# Nanobody substitutions against an Amycolatopsis YciI family protein

Target, a YciI family protein from Amycolatopsis: MWYLTIQRWTGDRQKALSELVEDHLAWMAEQLRAGNVLLAGPSADMELGIVVFRAENQAEADELCRADPFVAAGYREFDLIAWDVHQLFGVNASRLPPRTGNSTGPGS

Starting nanobody, numbered sequentially along the chain: EVQLAESGGGLVEPGGSLRLSCAASGRTSGILWMGWGRQAPGKQRELVATIFINGGTDYVDSVKGRFTISRDNAKNTVYLQMNSLKPEDTAVYYCNAMYNDDNGIDIISWGQGTQVTVSS

Predicted structure:
């Protein structure tokens, strides 16, 4: 199932970046290596984080979002939308390769 | 990969001013933001000022109104204008950049640092 998350700052952004940016990057890199992220990036005004990703169900998707260090520390909150994606670059999104599951860096 | 070179540190009296510069080189087209962190003796490094690709800026509360970050996009250079300097501002100042690499991965790079000392 595809999920769309929109993440926004509720705390001091400069303080969050100062304390947690490297942890946040490590968390994102883990999700990218697992092959579950379709689209990721900030809004053009730099106010939102937007990710489209695969998860088995909404409980797993919610847990993944809450594991973001910015969210876990209370600097960001998120919306989570289960999204039945029908088109990917004008092709049927349900025909993408199966998920490979989570990966945890070198040695996993 | 992005390399960062800082300059402009030095010794200054309380109430004085300094201007730090940081030139970015290498793969600069993917830079999302640049900024300055500092580390005082016995303290953790903190980010003090950030300038985003859209021109927006963030500051830590302790420097608001005294420090100004700016960018010359043609030179891939950021500046930190530090006014009304206090002994508490004494630290090594590190330039940083967040950039998106050729594989779409976001990476943060840090410079080697420049010493700022505020004392009478």
């Amino acid at each position: 199932m595809w999920y769309l998350t929109i993440q926004r700052w509720t705390g001091d952004r400069q303080k969050a970046l100062s304390e947690l940016v490297e942890d946040h990057l490590a968390w994102m890199a883990e999700q990218l290596r697992a092959g579950n992220v379709l689209l990721a990036g900030p809004s053009a005004d730099m106010e939102l984080g937007i990710v489209v990703f695969r998860a088995e169900n909404q409980a797993e998707a919610d847990e993944l979002c809450r594991a973001d260090p910015f969210v876990a520390a209370g600097y960001r909150e998120f919306d989570l939308i289960a999204w039945d994606v029908h088109q990917l670059f004008g092709v049927n999104a349900s025909r993408l390769p199966p998920r490979t599951g989570n990966s945890t860096g070198p040695g996993s | 990969e992005v390399q960062l070179a800082e300059s402009g540190g030095g010794l200054v009296e309380p109430g004085g001013s300094l201007r730090l510069s940081c030139a970015a080189s290498g793969r600069t087209s993917g830079i999302l933001w640049m900024g300055w962190g500092r580390q005082a003796p016995g303290k953790q490094r903190e980010l003090v000022a950030t300038i985003f690709i859209n021109g927006g800026t963030d500051y830590v509360d302790s420097v608001k109104g005294r420090f100004t970050i700016s960018r010359d996009n043609a030179k891939n250079t950021v500046y930190l204008q530090m006014n009304s300097l206090k002994p508490e501002d004494t630290a090594v100042y590190y330039c940083n950049a967040m950039y998106n690499d050729d594989n779409g991965i976001d990476i943060i790079s840090w410079g080697q640092g420049t010493q700022v000392t505020v004392s009478s």

All structures and binding effects here are computed predictions rather than measurements.

## Glycine 56 to serine, aspartate 101 to asparagine

Neither Gly56 in the binder's CDR2 nor Asp101 in CDR3 makes steady contact with the target. If both substitutions are made, binding is predicted to be better. Ser56 grazes target Arg13 and Met46, Asn101 stays clear, and binder framework residue Leu47 gains a backbone hydrogen bond with target Gln14. The benefit may be indirect, and the mutant becomes the current lead.

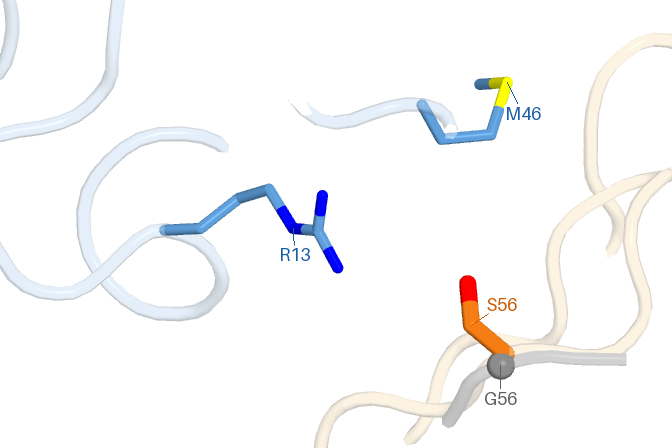
Glycine 56 to serine near target Arg13 and Met46, with the old side chain gray, the new one orange and target residues blue. Only one of the repeated predictions is pictured each time, with dashes for its possible hydrogen bonds; some don't hold up in repeat predictions, and the text doesn't count them.

## Tryptophan 33 to phenylalanine, methionine 98 to valine

Binder Trp33 (CDR1) brushes target Val21, and Met98 (CDR3) brushes target Leu25. According to the structural model, the pair increases binding. Phe33 lightly touches target Leu17 and Val21, Val98 packs against Leu25, and binder Ile105 settles against target Ala29. Smaller hydrophobic side chains may seat better on this helical surface. Both are carried forward.

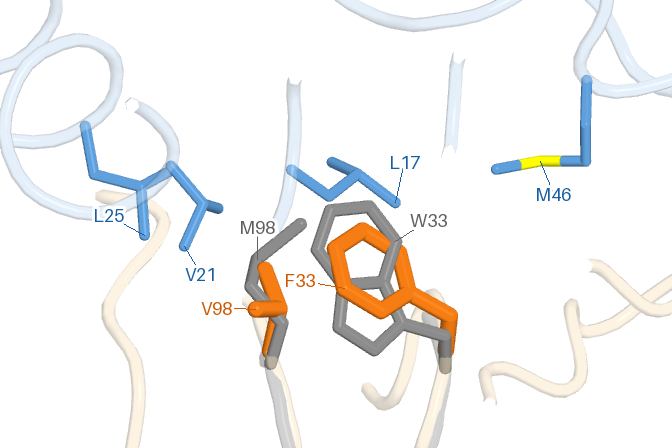
Tryptophan 33 to phenylalanine and methionine 98 to valine, with target Leu17, Val21 and Leu25.

## Phenylalanine 52 to valine, aspartate 58 to tryptophan, tyrosine 59 to proline, valine 98 to threonine

In CDR2, Phe52 rests against target Arg13, Leu17 and Met46, Asp58 forms a salt bridge with Arg13 and lies against Gln14, and Tyr59 skims Gln14. Binder Val98 contacts target Leu25. As a result of these substitutions, predicted affinity falls sharply. The mutant cannot be placed reliably, so its contacts are unknown, though losing both the ring and the charge is a plausible cause.

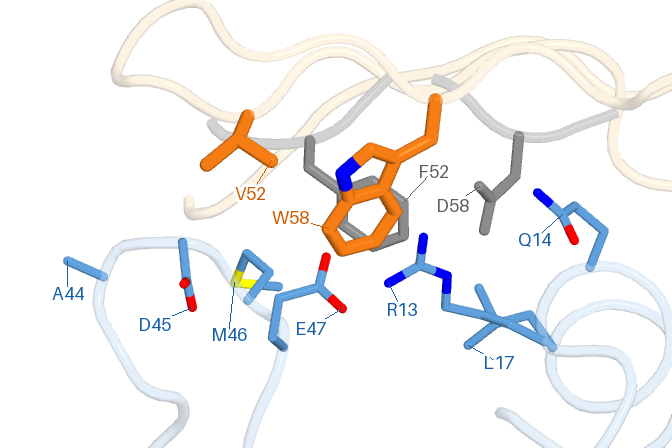
Aspartate 58 to tryptophan and phenylalanine 52 to valine, with target Arg13, Gln14, Leu17 and Met46.

## Threonine 50 to leucine, isoleucine 107 to threonine

Binder Thr50 (CDR2) hydrogen bonds to target Gln14, while Ile107 (CDR3) only grazes target Leu25. With this pair, modelled binding goes down. Leu50 packs against target Leu17 but cannot supply the hydrogen bond, and Thr107 remains peripheral. The lost polar contact is the likelier cost, and the current lead stays.

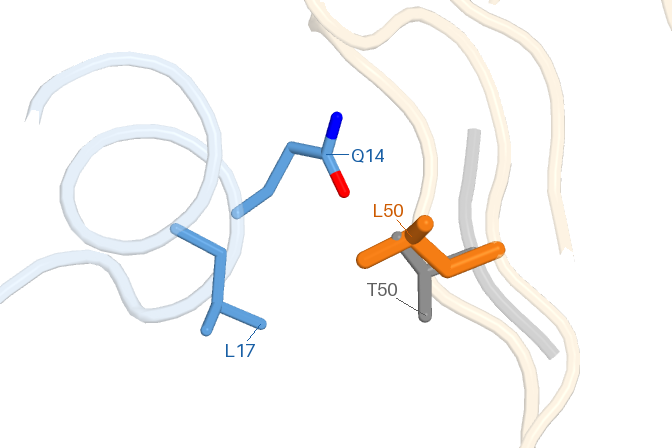
Threonine 50 to leucine, with target Gln14 and Leu17.

## Asparagine 54 to methionine, aspartate 58 to serine

Binder Asn54 (CDR2) hydrogen bonds to the backbone of target Asp45 and touches Met46, while Asp58 pairs with target Arg13. If both are replaced, binding is expected to be poorer. Met54 only skims target Ala44 and Asp45. Ser58 hydrogen bonds to target Gln14 and binder Phe33 reaches Met46, but these gains apparently do not repay the lost backbone bond and salt bridge.

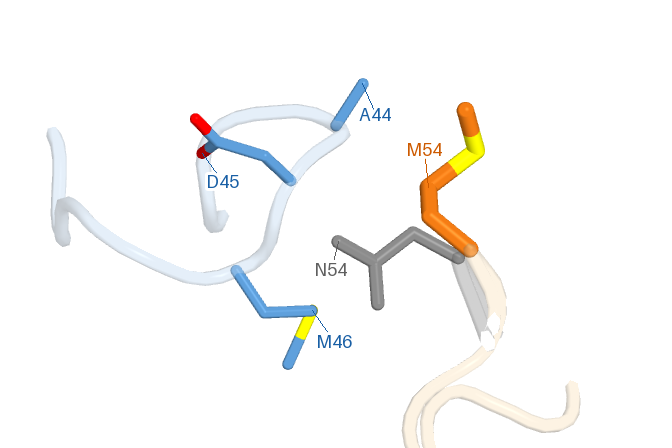
Asparagine 54 to methionine, with target Ala44, Asp45 and Met46.

## Phenylalanine 52 to glutamine, isoleucine 53 to tyrosine, aspartate 58 to leucine, aspartate 106 to isoleucine

Binder Phe52 and Asp58 both engage target Arg13, while Ile53 (CDR2) and Asp106 (CDR3) brush target Met46 and Leu25, respectively. According to the model, this combination greatly decreases binding. No dependable binding geometry emerges. The ring and the carboxylate again disappear together, which may explain the result, although no substitution is isolated.

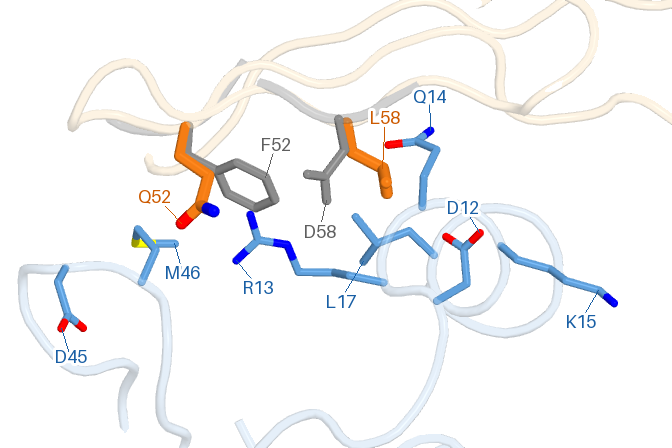
Phenylalanine 52 to glutamine and aspartate 58 to leucine, laid onto the earlier design's pose beside target Arg13, Gln14, Leu17 and Met46.

## Aspartate 58 to tyrosine, tyrosine 59 to histidine

Binder Asp58 holds the salt bridge to target Arg13, and Tyr59 lightly touches target Gln14. As a result of the pair, computed affinity drops steeply. The binder shifts: Tyr58 lies against target Gln14, Lys15 and Ser18 and hydrogen bonds to Glu19, while His59 makes no steady contact. Binder Phe33 gains packing and binder Arg45 pairs with target Glu22, but binder Leu47 loses its backbone bonds and its packing on target Leu17. The new contacts seem a poor exchange for the original anchoring.

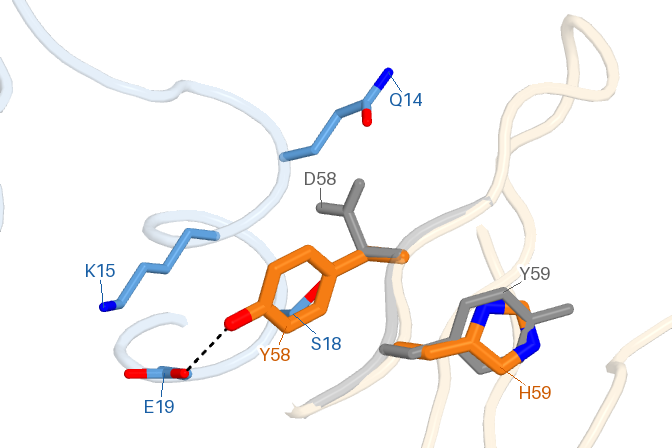
Aspartate 58 to tyrosine and tyrosine 59 to histidine, with the old binder laid onto the new pose beside target Gln14, Lys15, Ser18 and Glu19.

## Glycine 104 to asparagine, isoleucine 105 to proline

In CDR3, Gly104 skims target Leu32 and Ile105 rests on target Ala29. With these substitutions, predicted binding stays about level. Asn104 makes no steady contact, while Pro105 covers both Ala29 and Leu32. Proline's nonpolar ring seems an adequate stand-in, but the current lead is retained.

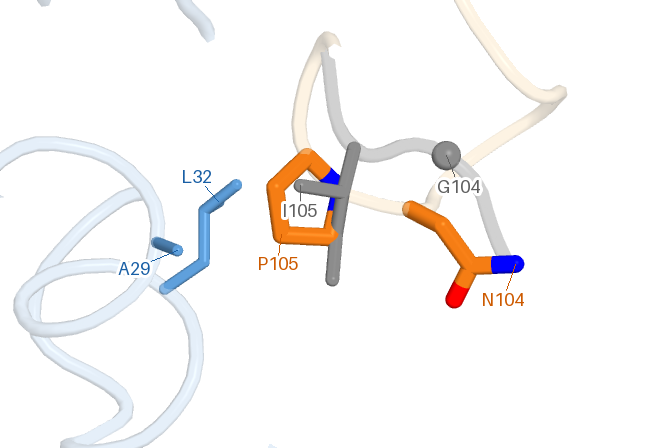
Isoleucine 105 to proline and glycine 104 to asparagine, with target Ala29 and Leu32.

## Threonine 50 to asparagine, isoleucine 53 to leucine

Binder Thr50 bonds to target Gln14, and Ile53 brushes target Met46. If this pair is introduced, binding is predicted to be poorer. Asn50 keeps the hydrogen bond, but Leu53 and binder Asn54 both lose hold of Met46. Either that packing matters, or threonine's shape counts alongside its hydrogen bond.

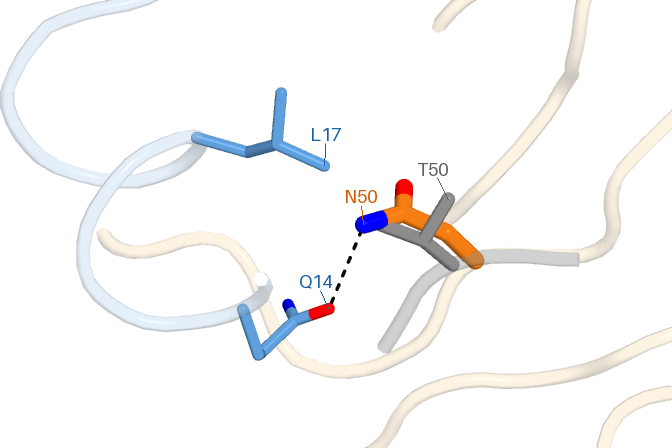
Threonine 50 to asparagine, with target Gln14 and Leu17.

## Leucine 32 to isoleucine, threonine 57 to isoleucine, aspartate 102 to serine, isoleucine 107 to threonine

Binder Leu32 (CDR1) grazes target Pro42 and Met46, and Ile107 grazes target Leu25. Thr57 (CDR2) and Asp102 (CDR3) have no steady contacts. According to the structural model, the set increases binding. Ile32 packs against Met46 and binder Phe33 against target Leu17, while the other three positions remain peripheral. Snugger CDR1 packing is a plausible reason, and all four substitutions enter the current lead.

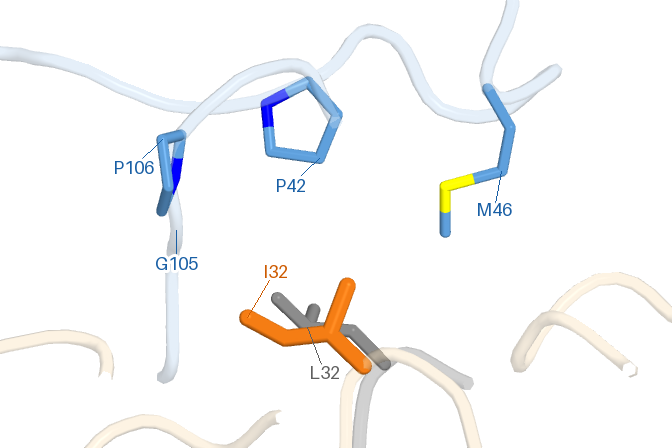
Leucine 32 to isoleucine, with target Pro42 and Met46.

## Phenylalanine 33 to leucine, isoleucine 53 to tyrosine, asparagine 54 to phenylalanine, isoleucine 108 to arginine

Binder Phe33 contacts target Leu17, Ile53 and Asn54 now both rest on target Met46, and Asn54 bonds to the target backbone. Ile108 (CDR3) lies against target Glu22 and Leu25. As a result of these substitutions, modelled affinity decreases greatly. Leu33 and Tyr53 lose contact, Phe54 rests on target Ala44, and Arg108 bonds to the Leu17 backbone. Binder Val98 also leaves Leu25, so widespread loss of hydrophobic packing is the probable cause.

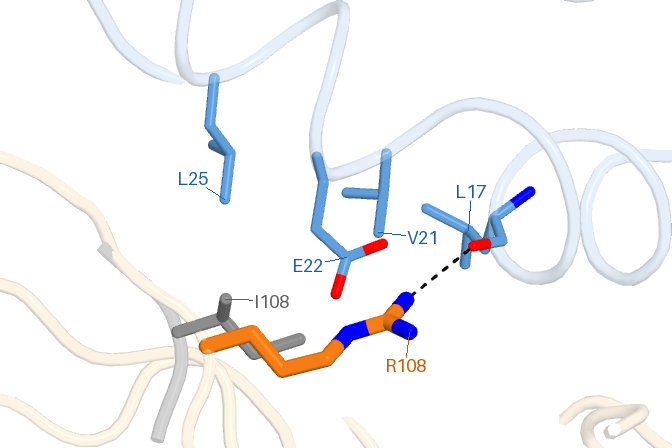
Isoleucine 108 to arginine, with target Leu17, Val21, Glu22 and Leu25.

## Phenylalanine 33 to leucine, threonine 50 to leucine

Binder Phe33 packs against target Leu17, and Thr50 bonds to target Gln14. With two leucines instead, predicted binding goes far down. Leu33 makes no steady contact, and Leu50 presses against Gln14 and Leu17 without a hydrogen bond. The drop exceeds that of the earlier Leu50 mutant, suggesting that the ring's reach also matters.

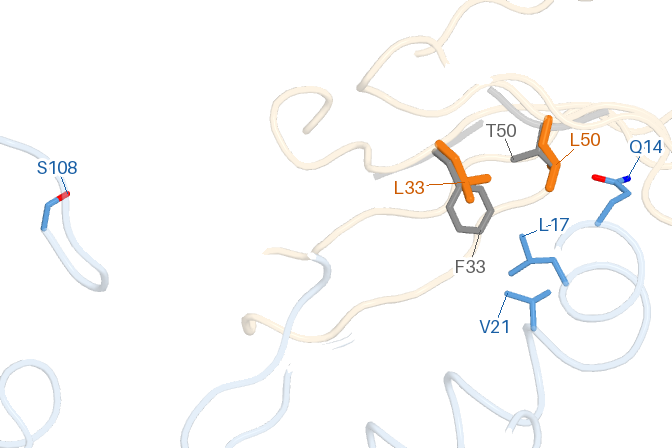
Threonine 50 to leucine and phenylalanine 33 to leucine, with target Gln14, Leu17 and Val21.

## Phenylalanine 52 to arginine, asparagine 100 to methionine

Binder Phe52 spans target Arg13, Leu17 and Met46, whereas Asn100 (CDR3) has no steady partner. If both are replaced, binding is expected to be poorer. Met100 stays clear. Arg52 still packs against Arg13 and Met46, but gives up Leu17 and brings a positive charge beside Arg13, both probably unfavorable.

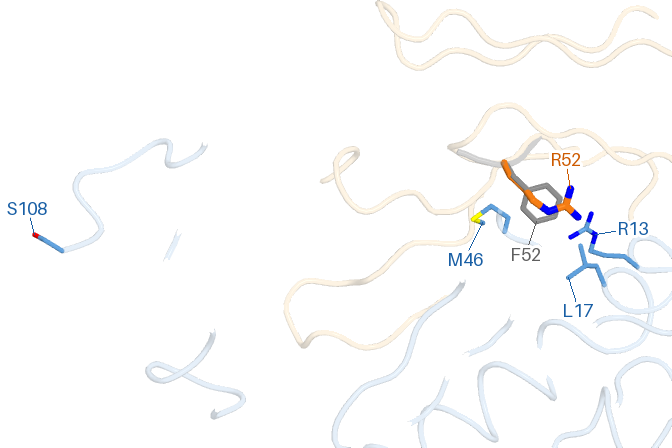
Phenylalanine 52 to arginine, with target Arg13, Leu17 and Met46.

## Threonine 50 to proline, tyrosine 59 to leucine

Binder Thr50 bonds to target Gln14, which Tyr59 only skims. According to the model, the pair sharply decreases binding. Pro50 merely grazes target Leu17, and Leu59 still skims Gln14. Binder Val60 reaches Gln14, but Phe33 loses its packing on Leu17. Proline removes the hydrogen bond and may also distort the binder's strand.

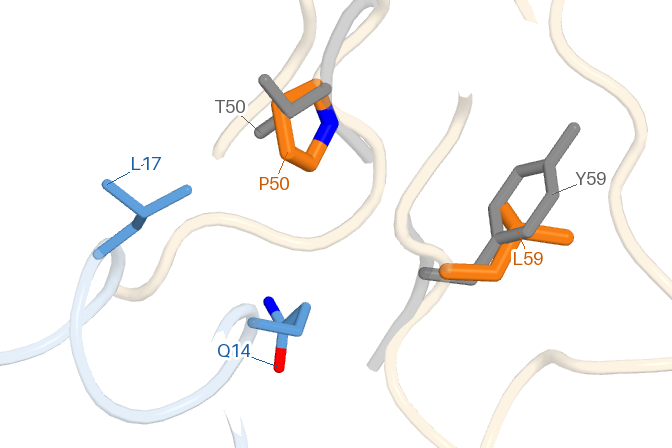
Threonine 50 to proline and tyrosine 59 to leucine, with target Gln14 and Leu17.

## Phenylalanine 52 to aspartate, threonine 107 to phenylalanine

Binder Phe52 covers target Arg13, Leu17 and Met46, and Thr107 brushes target Leu25. As a result of the pair, predicted affinity falls steeply. Asp52 keeps only Met46 and forms no salt bridge with Arg13, while Phe107 remains marginal. Binder Ile53 loses its packing, Leu47 loses its bond with target Gln14, and Asn54 switches its backbone partner from target Asp45 to Ala44. This site appears to need nonpolar bulk more than an opposite charge.

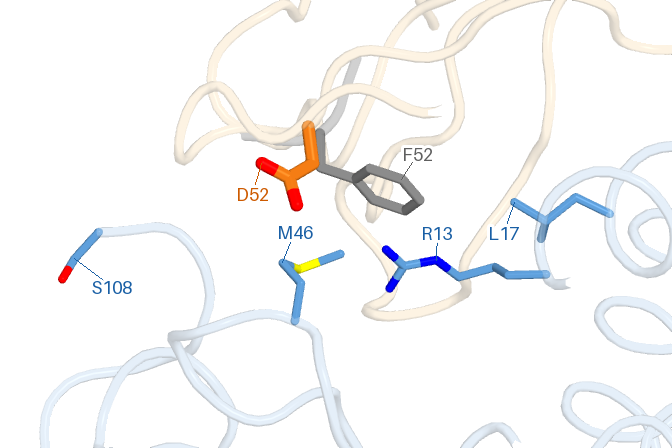
Phenylalanine 52 to aspartate, with target Arg13, Leu17 and Met46.

## Serine 29 to threonine, threonine 107 to aspartate

Binder Ser29 (CDR1) has no steady contact, and Thr107 grazes target Leu25. With these substitutions, computed binding is essentially unchanged. So are the contacts, suggesting that both positions lie outside the core interface. The current lead stays.

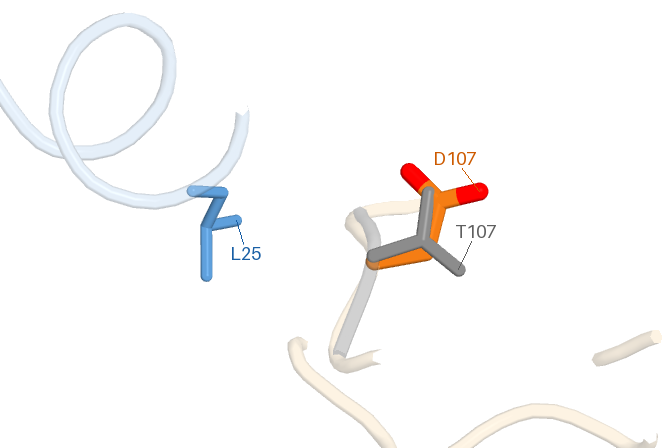
Threonine 107 to aspartate, with target Leu25.

## Serine 56 to glutamate, aspartate 58 to serine

Binder Ser56 brushes target Arg13 and Asp45, while Asp58 pairs with Arg13. If both substitutions are made, binding is predicted to be poorer. Glu56 takes over the salt bridge but sits near negatively charged target Glu47. Ser58 bonds to target Gln14, and binder Phe52 loses target Leu17. The acidic group seems better placed at position 58.

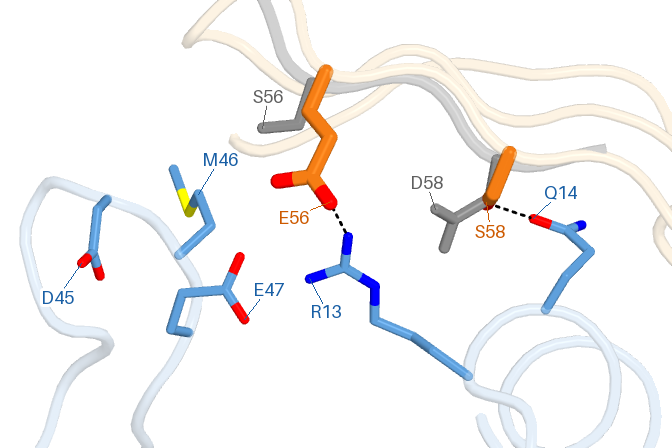
Serine 56 to glutamate and aspartate 58 to serine, with target Arg13, Gln14 and Glu47.

## Isoleucine 53 to methionine, aspartate 106 to leucine, threonine 107 to tryptophan, isoleucine 108 to histidine

Binder Ile53 rests on target Met46, Asp106 and Thr107 skim target Leu25, and Ile108 packs against Leu25 and target Glu22. According to the structural model, the set greatly decreases binding. Met53 and Trp107 make only glancing contacts. His108 bonds to Glu22 but leaves Leu25 to Leu106, and binder Ile105 loses target Ala29. The original isoleucines probably fit these surfaces more closely.

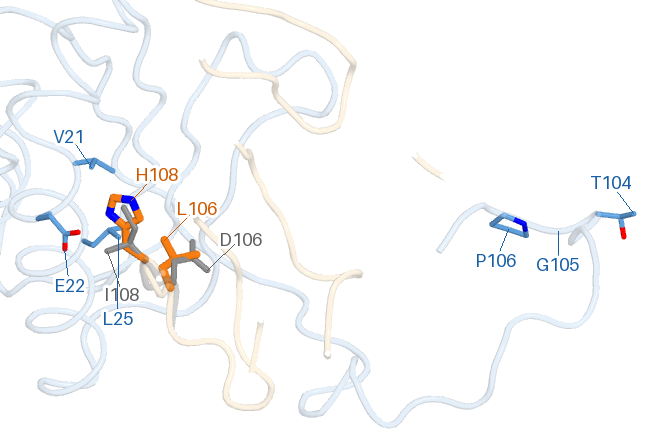
Isoleucine 108 to histidine and aspartate 106 to leucine, with target Val21, Glu22 and Leu25.

## Isoleucine 32 to tyrosine, phenylalanine 33 to tryptophan, glycine 104 to tyrosine, threonine 107 to glycine

Binder Ile32 and Phe33 pack against target Met46 and Leu17, while Gly104 and Thr107 graze target Leu32 and Leu25. As a result of these substitutions, modelled affinity drops sharply. Trp33 reaches Leu17 and Met46, and binder Trp110 bonds to target Glu22, but the other three new residues make slight contact. Binder Ile53 and Val98 lose their packing, and Leu47 its bond with target Gln14. The larger rings may push neighboring contacts apart.

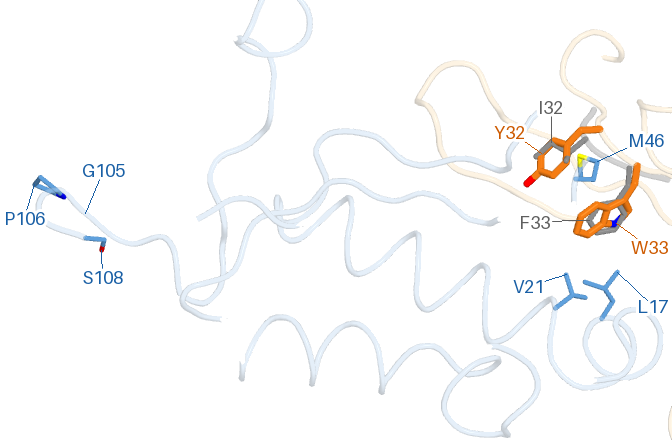
Phenylalanine 33 to tryptophan and isoleucine 32 to tyrosine, with target Leu17, Val21 and Met46.

## What the predictions favor

The best design is the lead that gains Ile32, Ile57, Ser102 and Thr107 on top of Ser56, Asn101, Phe33 and Val98. It is predicted to bind far better than the starting nanobody, with a confidently modelled interface.

Its sequence: EVQLAESGGGLVEPGGSLRLSCAASGRTSGIIFMGWGRQAPGKQRELVATIFINGSIDYVDSVKGRFTISRDNAKNTVYLQMNSLKPEDTAVYYCNAVYNNSNGIDTISWGQGTQVTVSS

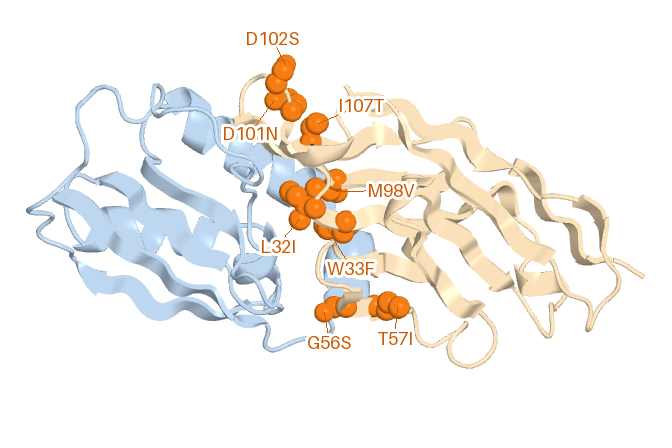
The final complex, with the target pale blue, the binder pale orange and side chains that differ from the start as orange spheres.

The predictions favor a binder with Phe52 spanning target Arg13, Leu17 and Met46, supported by a few well-placed polar groups. Binder Asp58 pairs with target Arg13, Thr50 hydrogen bonds to target Gln14, and Asn54 bonds to the target's Asp45 backbone. Framework Leu47 adds packing and backbone bonds along the same helix as Gln14.

Around these, the target appears to want closely fitting hydrophobic side chains: binder Ile32 and Ile53 on Met46, Phe33 on Leu17, Val98 and Ile108 on Leu25, and isoleucine or proline at 105 on Ala29. Binder positions 29, 104 and 107 look more permissive.

The predictions argue against replacing binder residues 50, 52 or 58, putting like charges near target Arg13 or Glu47, enlarging the CDR1 contacts, or trading Ile108 for a polar residue. Since substitutions always come in groups, these preferences are inferences rather than isolated effects.